Nanobody design against a DUF4402 domain-containing protein

The target is a DUF4402 domain-containing protein from Ignavibacteria bacterium.

Target sequence: MKHFGKLLTFIIICHSILSAQQVSVPGTARVNMIKPLSITAINNSINFGEIFLTGSAFVYNLHPSQGAVFRIEGHPNRNVIISFSSTSLSNAQWVSQYGGTVGSLNYTPYVVHTGASSVYDLPQVVTNGGSYQLQDVNQNGILYVWVGGTINIQANQPIGDYTGTFNITVTY

Starting nanobody, numbered sequentially along the chain: EVQLQASGGGLVQAGGSLRLSCAASRSISTMVKLGWYRQAPGKQRELVASIGVEDIIFYPDSVKGRFAISRDNAENTVYLQMNSLKPEDTAVYYCNTLSEFFEEFWGQGTQVTVSS

The two are predicted to dock like this:
Amino acid sequence: MKHFGKLLTFIIICHSILSAQQVSVPGTARVNMIKPLSITAINNSINFGEIFLTGSAFVYNLHPSQGAVFRIEGHPNRNVIISFSSTSLSNAQWVSQYGGTVGSLNYTPYVVHTGASSVYDLPQVVTNGGSYQLQDVNQNGILYVWVGGTINIQANQPIGDYTGTFNITVTY
Amino acid sequence: EVQLQASGGGLVQAGGSLRLSCAASRSISTMVKLGWYRQAPGKQRELVASIGVEDIIFYPDSVKGRFAISRDNAENTVYLQMNSLKPEDTAVYYCNTLSEFFEEFWGQGTQVTVSS
Repeated sequence: MKHFGKLLTFIIICHSILSAQQVSVPGTARVNMIKPLSITAINNSINFGEIFLTGSAFVYNLHPSQGAVFRIEGHPNRNVIISFSSTSLSNAQWVSQYGGTVGSLNYTPYVVHTGASSVYDLPQVVTNGGSYQLQDVNQNGILYVWVGGTINIQANQPIGDYTGTFNITVTY
Repeated sequence: EVQLQASGGGLVQAGGSLRLSCAASRSISTMVKLGWYRQAPGKQRELVASIGVEDIIFYPDSVKGRFAISRDNAENTVYLQMNSLKPEDTAVYYCNTLSEFFEEFWGQGTQVTVSS
């Protein structure tokens, strides 16, 4: 019975197995690809036409449907900020060619949109600095903008051809 | 449909003052233009003051410095303060608006008579 103590020591050593521990947690990678903005002048002319002086001061109105037309394109269903301002029209170039008195006219824009419609129907007012959604047309964001407005005419307004620059700015 | 009611006219001596009021039947805060015109007998109607978009004010030279247009959006009312009145200011005065839908509306006139 002197051989029993040596057999118990060999049984304990054989059951150790090393394993690597691995831990993980999910994260989310994300990017949003945005269609760039563009603006196209369908008609860039805000033309009040020929106006006959009456000897009295008056306001002359150009209906937006008869004014300039712009198409905004970009990301569908995304809002854009539309900005514009009043500007001064001058006959200075006309006077430099033909003589007379230099005058000015204050042009105040009046702006509406018709959504994705290229025809003047159901207009919605566009305010300077206002936010408007591009309508989704086959994954293209579209908005049609129409520009008319008013000019104030003096009783003694100097004659000639009045011109100036209108700028419309669109941003995301 | 917008209804406009002009009031505050009357008889005043030269050099005097009057304040005209025009009450609108709806909010005026979104109107494209608010204006005052006048018409003397045998003459064409003429603009004397307007408030446009962004509160841009215009006066013809005949009244500049003497007349002041203002608005009270809370009361839906347009005012014309007329100072240093002259006999040639004698006319019927009309208020006028251009709506955000580009529709024009006219008030009934109020008589202003300036005696020498």

Every structure and effect reported here comes from a computer's prediction of the interface, and none is measured.

Round 1. Problem: What would you expect valine in place of Phe58, in the binder's CDR2, to do to the strength of binding? Solution: Probably weaken it greatly. Phe58 rests against the target's Asn152 and Gln154, where a strand runs into a loop. With valine, the prediction finds no reliable way to seat the binder. A short, branched side chain probably cannot cover these amides as a broad ring does, so the starting design stays.

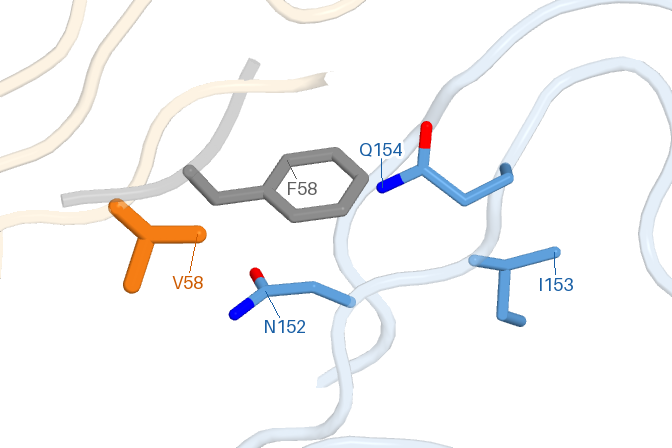
Valine (orange) in place of Phe58 (gray), with the target's Asn152, Ile153 and Gln154 in blue. These views use one predicted model apiece and draw its polar contacts as dashes; the description keeps to bonds found in a majority of the models.

Round 2. Problem: Would you keep or drop a variant with valine in place of Phe102, in the binder's CDR3? Solution: Drop it; predicted binding suffers badly. Phe102 lies against the target's Asn61, Leu62, His63, Pro64 and Tyr110, and the variant has no dependable modelled complex. Valine is also hydrophobic, but is presumably too small to span this patch.

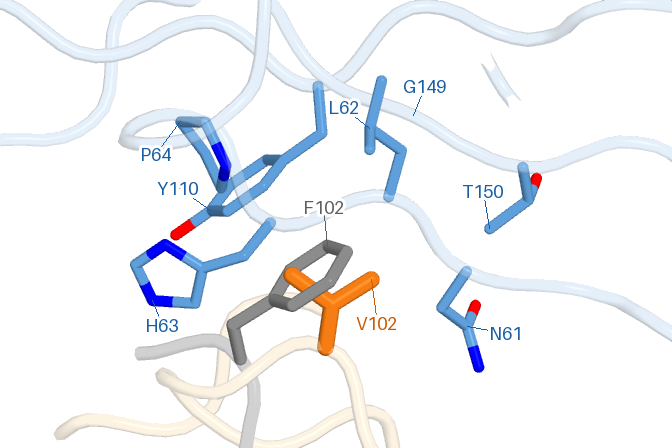
Valine in place of Phe102, near the target's Asn61 to Pro64 and Tyr110.

Round 3. Problem: What happens to binding when the binder carries methionine in place of Phe102? Solution: Binding probably deteriorates sharply, and the replacement is dropped. Again the binder's position becomes uncertain. Methionine is longer than valine but flexible, which suggests that reach cannot substitute for a rigid, flat face against the target's His63, Pro64 and Tyr110.

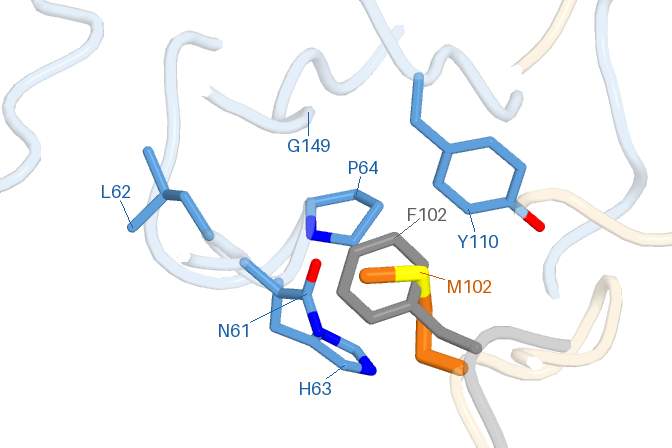
Methionine in place of Phe102, beside the target's His63, Pro64 and Tyr110.

Round 4. Problem: How would you expect threonine in place of the binder's Phe58 to affect binding strength? Solution: Probably lower it a great deal, so phenylalanine stays. Threonine's hydroxyl could in principle hydrogen bond to the target's Asn152 or Gln154, yet no convincing complex emerges. As with the similarly shaped valine, losing the ring's surface is the likely cost.

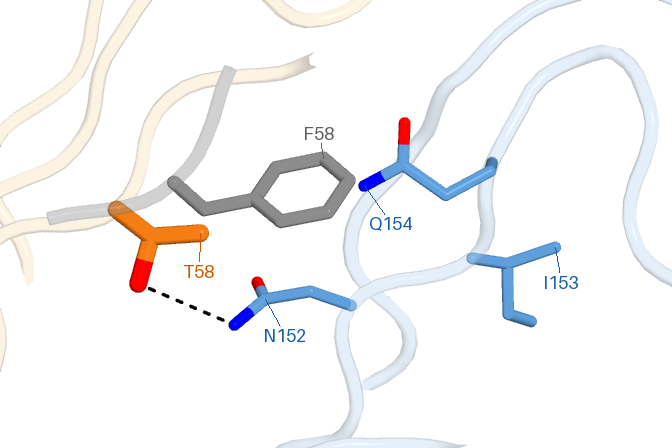
Threonine in place of Phe58, with the target's Asn152, Ile153 and Gln154.

Round 5. Problem: Is tyrosine in place of Glu104, in the binder's CDR3, worth keeping? Solution: It could go either way; predicted binding hardly shifts. Glu104 has no lasting contact with the target, whereas tyrosine hydrogen bonds to the target's Asn61, and the binder's Lys33 gains a bond to the target's Thr150. These bonds may merely replace ones made with water. The replacement is not carried forward.

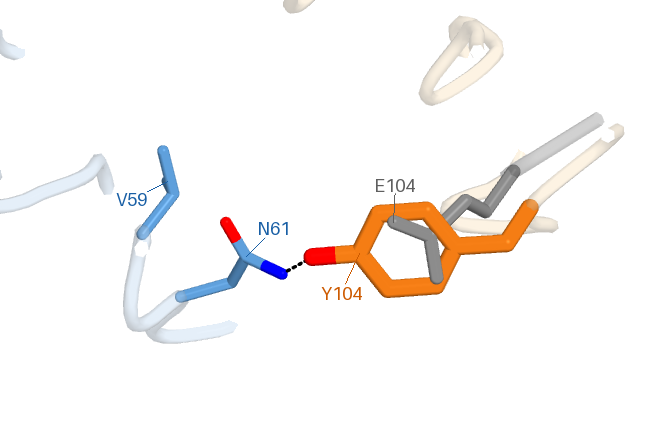
Tyrosine in place of Glu104, with the target's Val59 and Asn61.

Round 6. Problem: What happens to binding with alanine in place of Gly52, in the binder's CDR2? Solution: Binding probably improves greatly. Glycine makes no consistent contact, while alanine's methyl group grazes the target's Thr108, and the binder's Ser50 gains a hydrogen bond to the target's Asn152. Alanine restricts the backbone more than glycine does, so it may steady CDR2 against these strands. This becomes the best design so far.

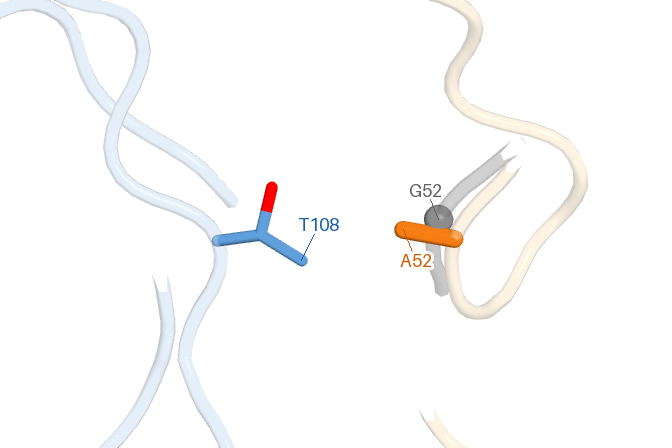
Alanine in place of Gly52, next to the target's Thr108.

Round 7. Problem: What would you expect from isoleucine in place of Leu98, in the binder's CDR3? Solution: Probably weaker binding. Leucine sits firmly against the target's Asn61, while isoleucine only brushes it, although the binder's Ala52 settles closer to the target's Thr108. The two side chains are isomers, so branching nearer the backbone seems to spoil the fit. Leucine stays.

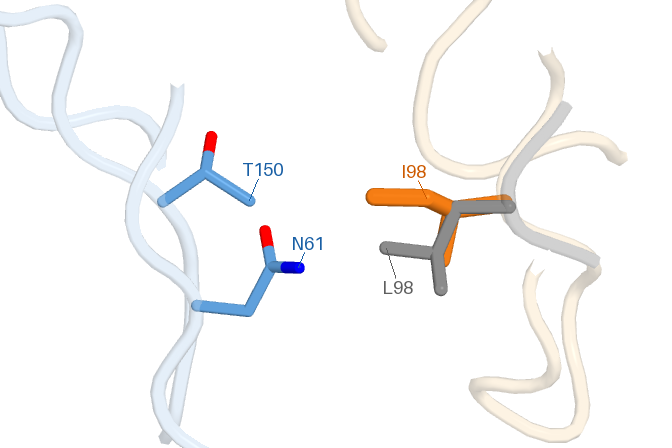
Isoleucine in place of Leu98, with the target's Asn61 and Thr150.

Round 8. Problem: Would you keep or drop tyrosine in place of the binder's Phe102? Solution: Drop it; binding is predicted to suffer heavily. The ring still meets the target's Leu62, His63, Pro64 and Tyr110, and tyrosine adds a hydrogen bond to the Leu62 backbone, but the packing against Asn61 is lost. The hydroxyl may displace the ring or be costly to bury. Being aromatic is apparently not enough.

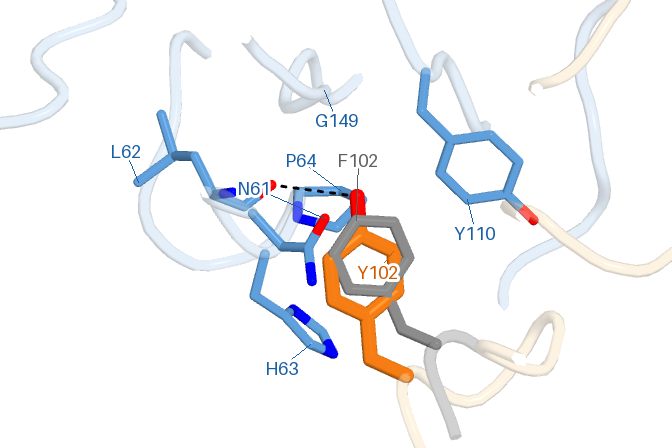
Tyrosine in place of Phe102, among the target's Asn61 to Pro64 and Tyr110.

Round 9. Problem: How does binding respond when the binder carries proline in place of Phe102? Solution: It probably deteriorates severely, and phenylalanine stays. No trustworthy arrangement of the two proteins is found. Proline's small ring folds back onto the backbone, so it likely leaves the target's patch around His63 and Tyr110 uncovered, and it may also bend CDR3.

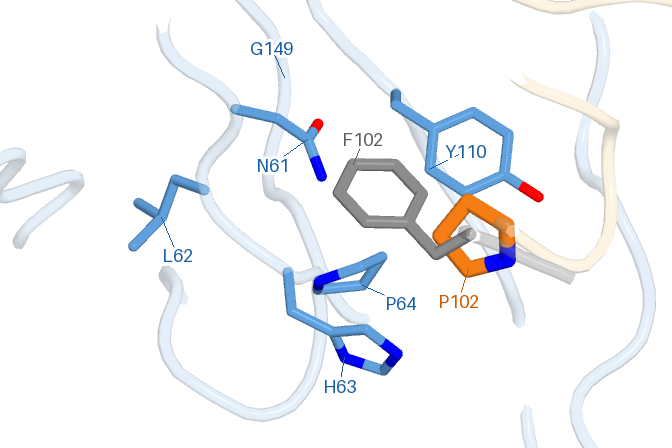
Proline in place of Phe102, with the target's Asn61 to Pro64 and Tyr110.

Round 10. Problem: What should leucine in place of the binder's Phe102 do to the strength of binding? Solution: Probably reduce it sharply, so it is dropped. Leucine is bulky and nonpolar, yet the binder again lacks a well-defined placement. Taken with the earlier replacements here, this suggests that the target's patch selects for a flat ring without a polar tip.

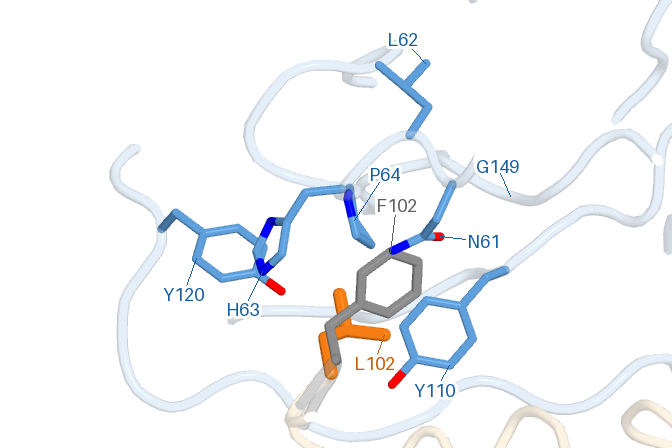
Leucine in place of Phe102, near the target's Asn61 to Pro64, Tyr110 and Tyr120.

Round 11. Problem: Would you keep a variant with phenylalanine in place of the binder's Leu98? Solution: No; predicted binding is much poorer. Both side chains lie against the target's Asn61, so the contacts do not explain the loss. The larger ring might crowd its surroundings, but that is conjecture.

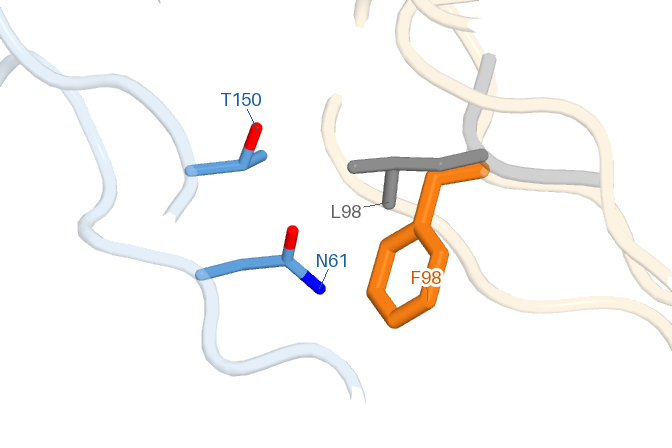
Phenylalanine in place of Leu98, with the target's Asn61 and Thr150.

Round 12. Problem: What happens to binding with serine in place of Phe101, in the binder's CDR3? Solution: Binding probably improves. Phe101 has no stable contact, and serine just reaches the target's His63. Elsewhere the binder's Ala52 and Ile56 now press on the target's Thr108 and its Val53 on the target's Tyr110, while the binder's Glu100 loses its backbone hydrogen bond to Tyr110. Removing an idle ring may let the binder settle toward CDR2. The best design so far now carries Ala52 and Ser101.

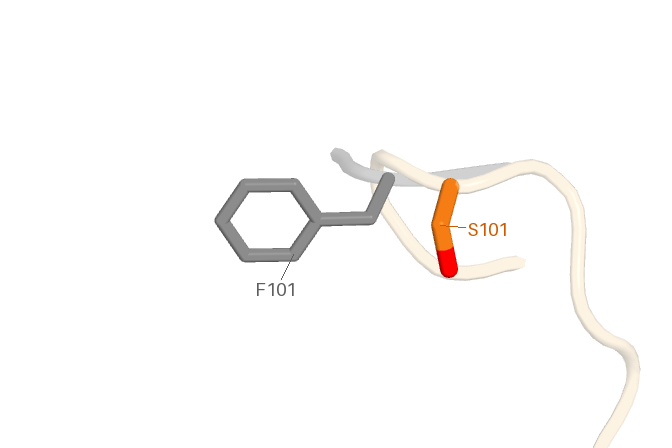
Serine in place of Phe101, with no target residue near enough to be drawn.

Round 13. Problem: What, if anything, would threonine in place of Ile56, in the binder's CDR2, do to binding strength? Solution: Probably next to nothing. Isoleucine leans on the target's Thr108, whereas the smaller, more polar threonine lightly touches both Thr108 and Ser86. Close packing from this position therefore seems dispensable. With no gain, isoleucine stays.

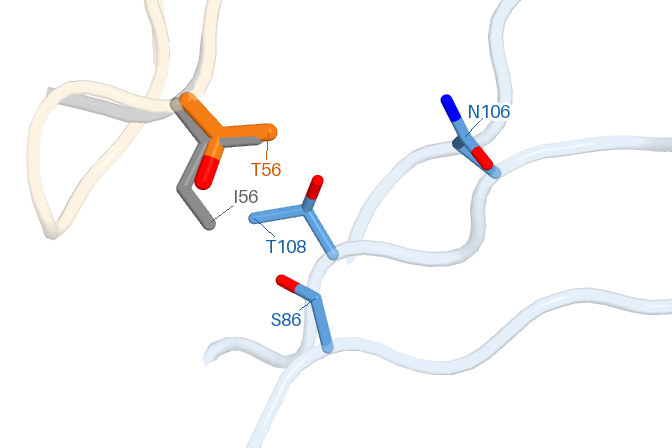
Threonine in place of Ile56, with the target's Ser86, Asn106 and Thr108.

Round 14. Problem: Would you keep or drop aspartate in place of the binder's Leu98? Solution: Drop it; predicted binding suffers. Aspartate exchanges leucine's packing against the target's Asn61 for a hydrogen bond to the same residue. A carboxylate pairs well with an amide, but the bond probably does not repay the lost nonpolar fit and the cost of drawing a charge out of water.

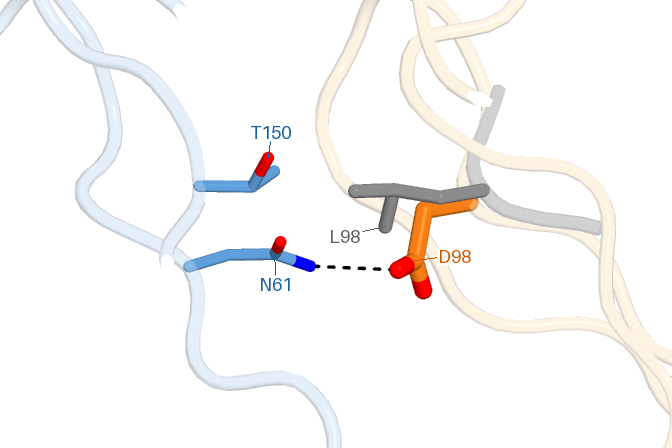
Aspartate in place of Leu98, with the target's Asn61 and Thr150.

Round 15. Problem: What happens to binding when the binder carries leucine in place of Glu100, in CDR3? Solution: Binding probably deteriorates greatly. Glutamate only skims the target's Tyr110, while leucine nestles against Tyr110 and Val125 and restores the backbone hydrogen bond to Tyr110. However, the binder's Ala52 and Val53 lose their packing on the target's Thr108 and Tyr110, respectively. The local gain may pull CDR2 out of position, and Glu100 stays.

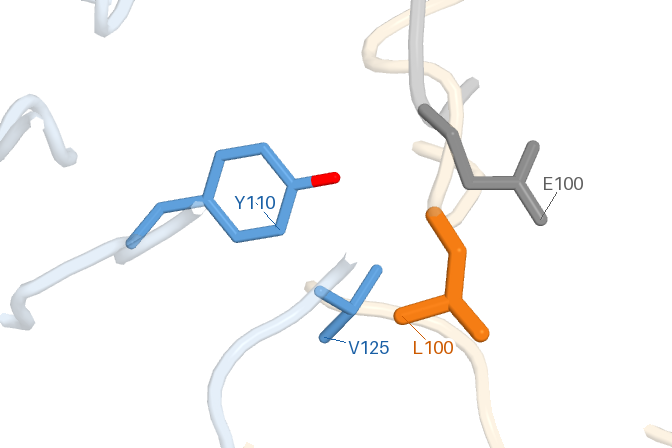
Leucine in place of Glu100, with the target's Tyr110 and Val125.

Round 16. Problem: What would you expect phenylalanine in place of Ser50, in the binder's CDR2, to do to binding? Solution: Probably weaken it drastically, so serine stays. Ser50 hydrogen bonds to the target's Asn152, and with phenylalanine no credible complex is predicted. The ring cannot make that bond and is likely too large for the space beside the target's strand.

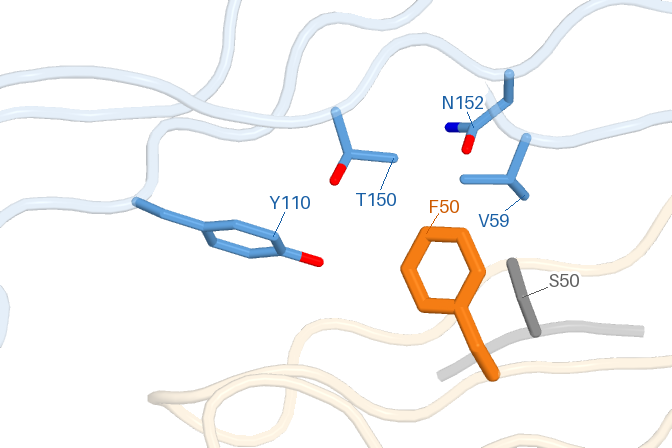
Phenylalanine in place of Ser50, with the target's Val59, Tyr110, Thr150 and Asn152.

Round 17. Problem: Should glutamine in place of the binder's Leu98 be kept or dropped? Solution: Dropped; predicted binding falls steeply. Glutamine could offer its amide to the target's Asn61, where leucine packs, but the binder's placement becomes unreliable. Since isoleucine, phenylalanine and aspartate also fare worse, the site seems to favor leucine's particular shape together with its nonpolar character.

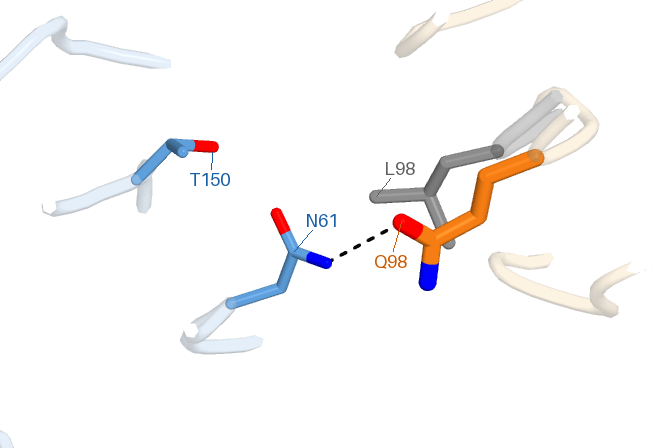
Glutamine in place of Leu98, with the target's Asn61 and Thr150.

Round 18. Problem: How does binding change with valine in place of Lys33, in the binder's CDR1? Solution: It probably improves. Lysine lies along the target's Val59, while valine makes only glancing contact with Val59 and Thr150. Tighter packing is thus an unlikely cause; the benefit may come from removing a long, charged side chain from beside a nonpolar residue. The replacement is kept.

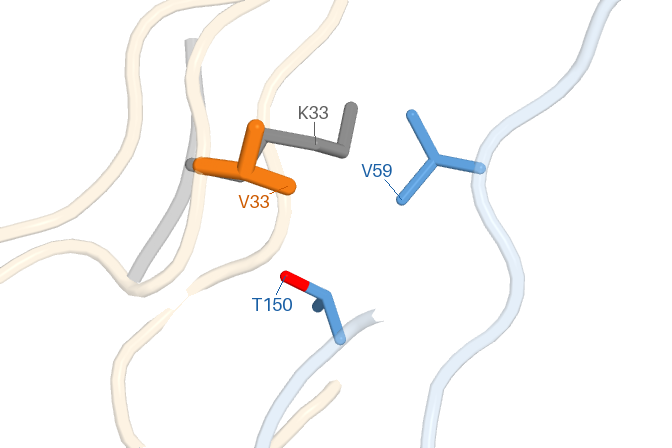
Valine in place of Lys33, with the target's Val59 and Thr150.

The best design overall carries valine in place of Lys33, alanine in place of Gly52 and serine in place of Phe101. It is predicted to bind far better than the starting design, with a confidently modelled interface.

Final sequence: EVQLQASGGGLVQAGGSLRLSCAASRSISTMVVLGWYRQAPGKQRELVASIAVEDIIFYPDSVKGRFAISRDNAENTVYLQMNSLKPEDTAVYYCNTLSESFEEFWGQGTQVTVSS

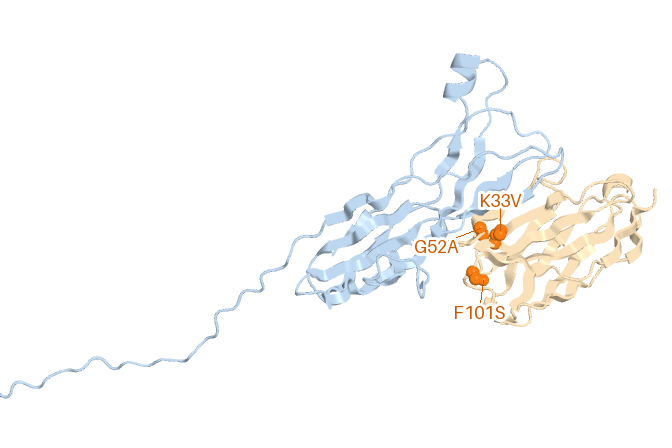
The whole final complex, with the target in pale blue, the binder in pale orange and the changed side chains as orange spheres.

The predictions favor a binder with phenylalanine at position 102, against the target's Asn61 to Pro64 and Tyr110, and another at 58, across the target's Asn152 and Gln154. They favor leucine at 98 against the target's Asn61, and a small hydrogen-bonding serine at 50 facing the target's Asn152. Compact side chains are preferred at the binder's positions 33, 52 and 101, as valine, alanine and serine respectively, while 56 and 104 tolerate the replacements tried.

The modelled interface also draws on binder residues that no round tests. Thr30, Val32 and Val53 meet the target's Tyr110. In the framework, Leu47 forms a backbone hydrogen bond with the target's Ala57 and covers Ala57 to Val59, Pro60 rests on the target's Ala57, Gln44 bonds to the target's Thr54 and Ser56, and Asp61 bonds to the target's Gln154.

The predictions argue against shrinking either key phenylalanine, adding a hydroxyl at 102, putting a large ring at 50 or 98, or trading Leu98's fit for polarity. They also disfavor leucine at 100, whose added contacts come with a loss of CDR2 packing. On this target, a new hydrogen bond or contact appears worth little if it disturbs the fit already there.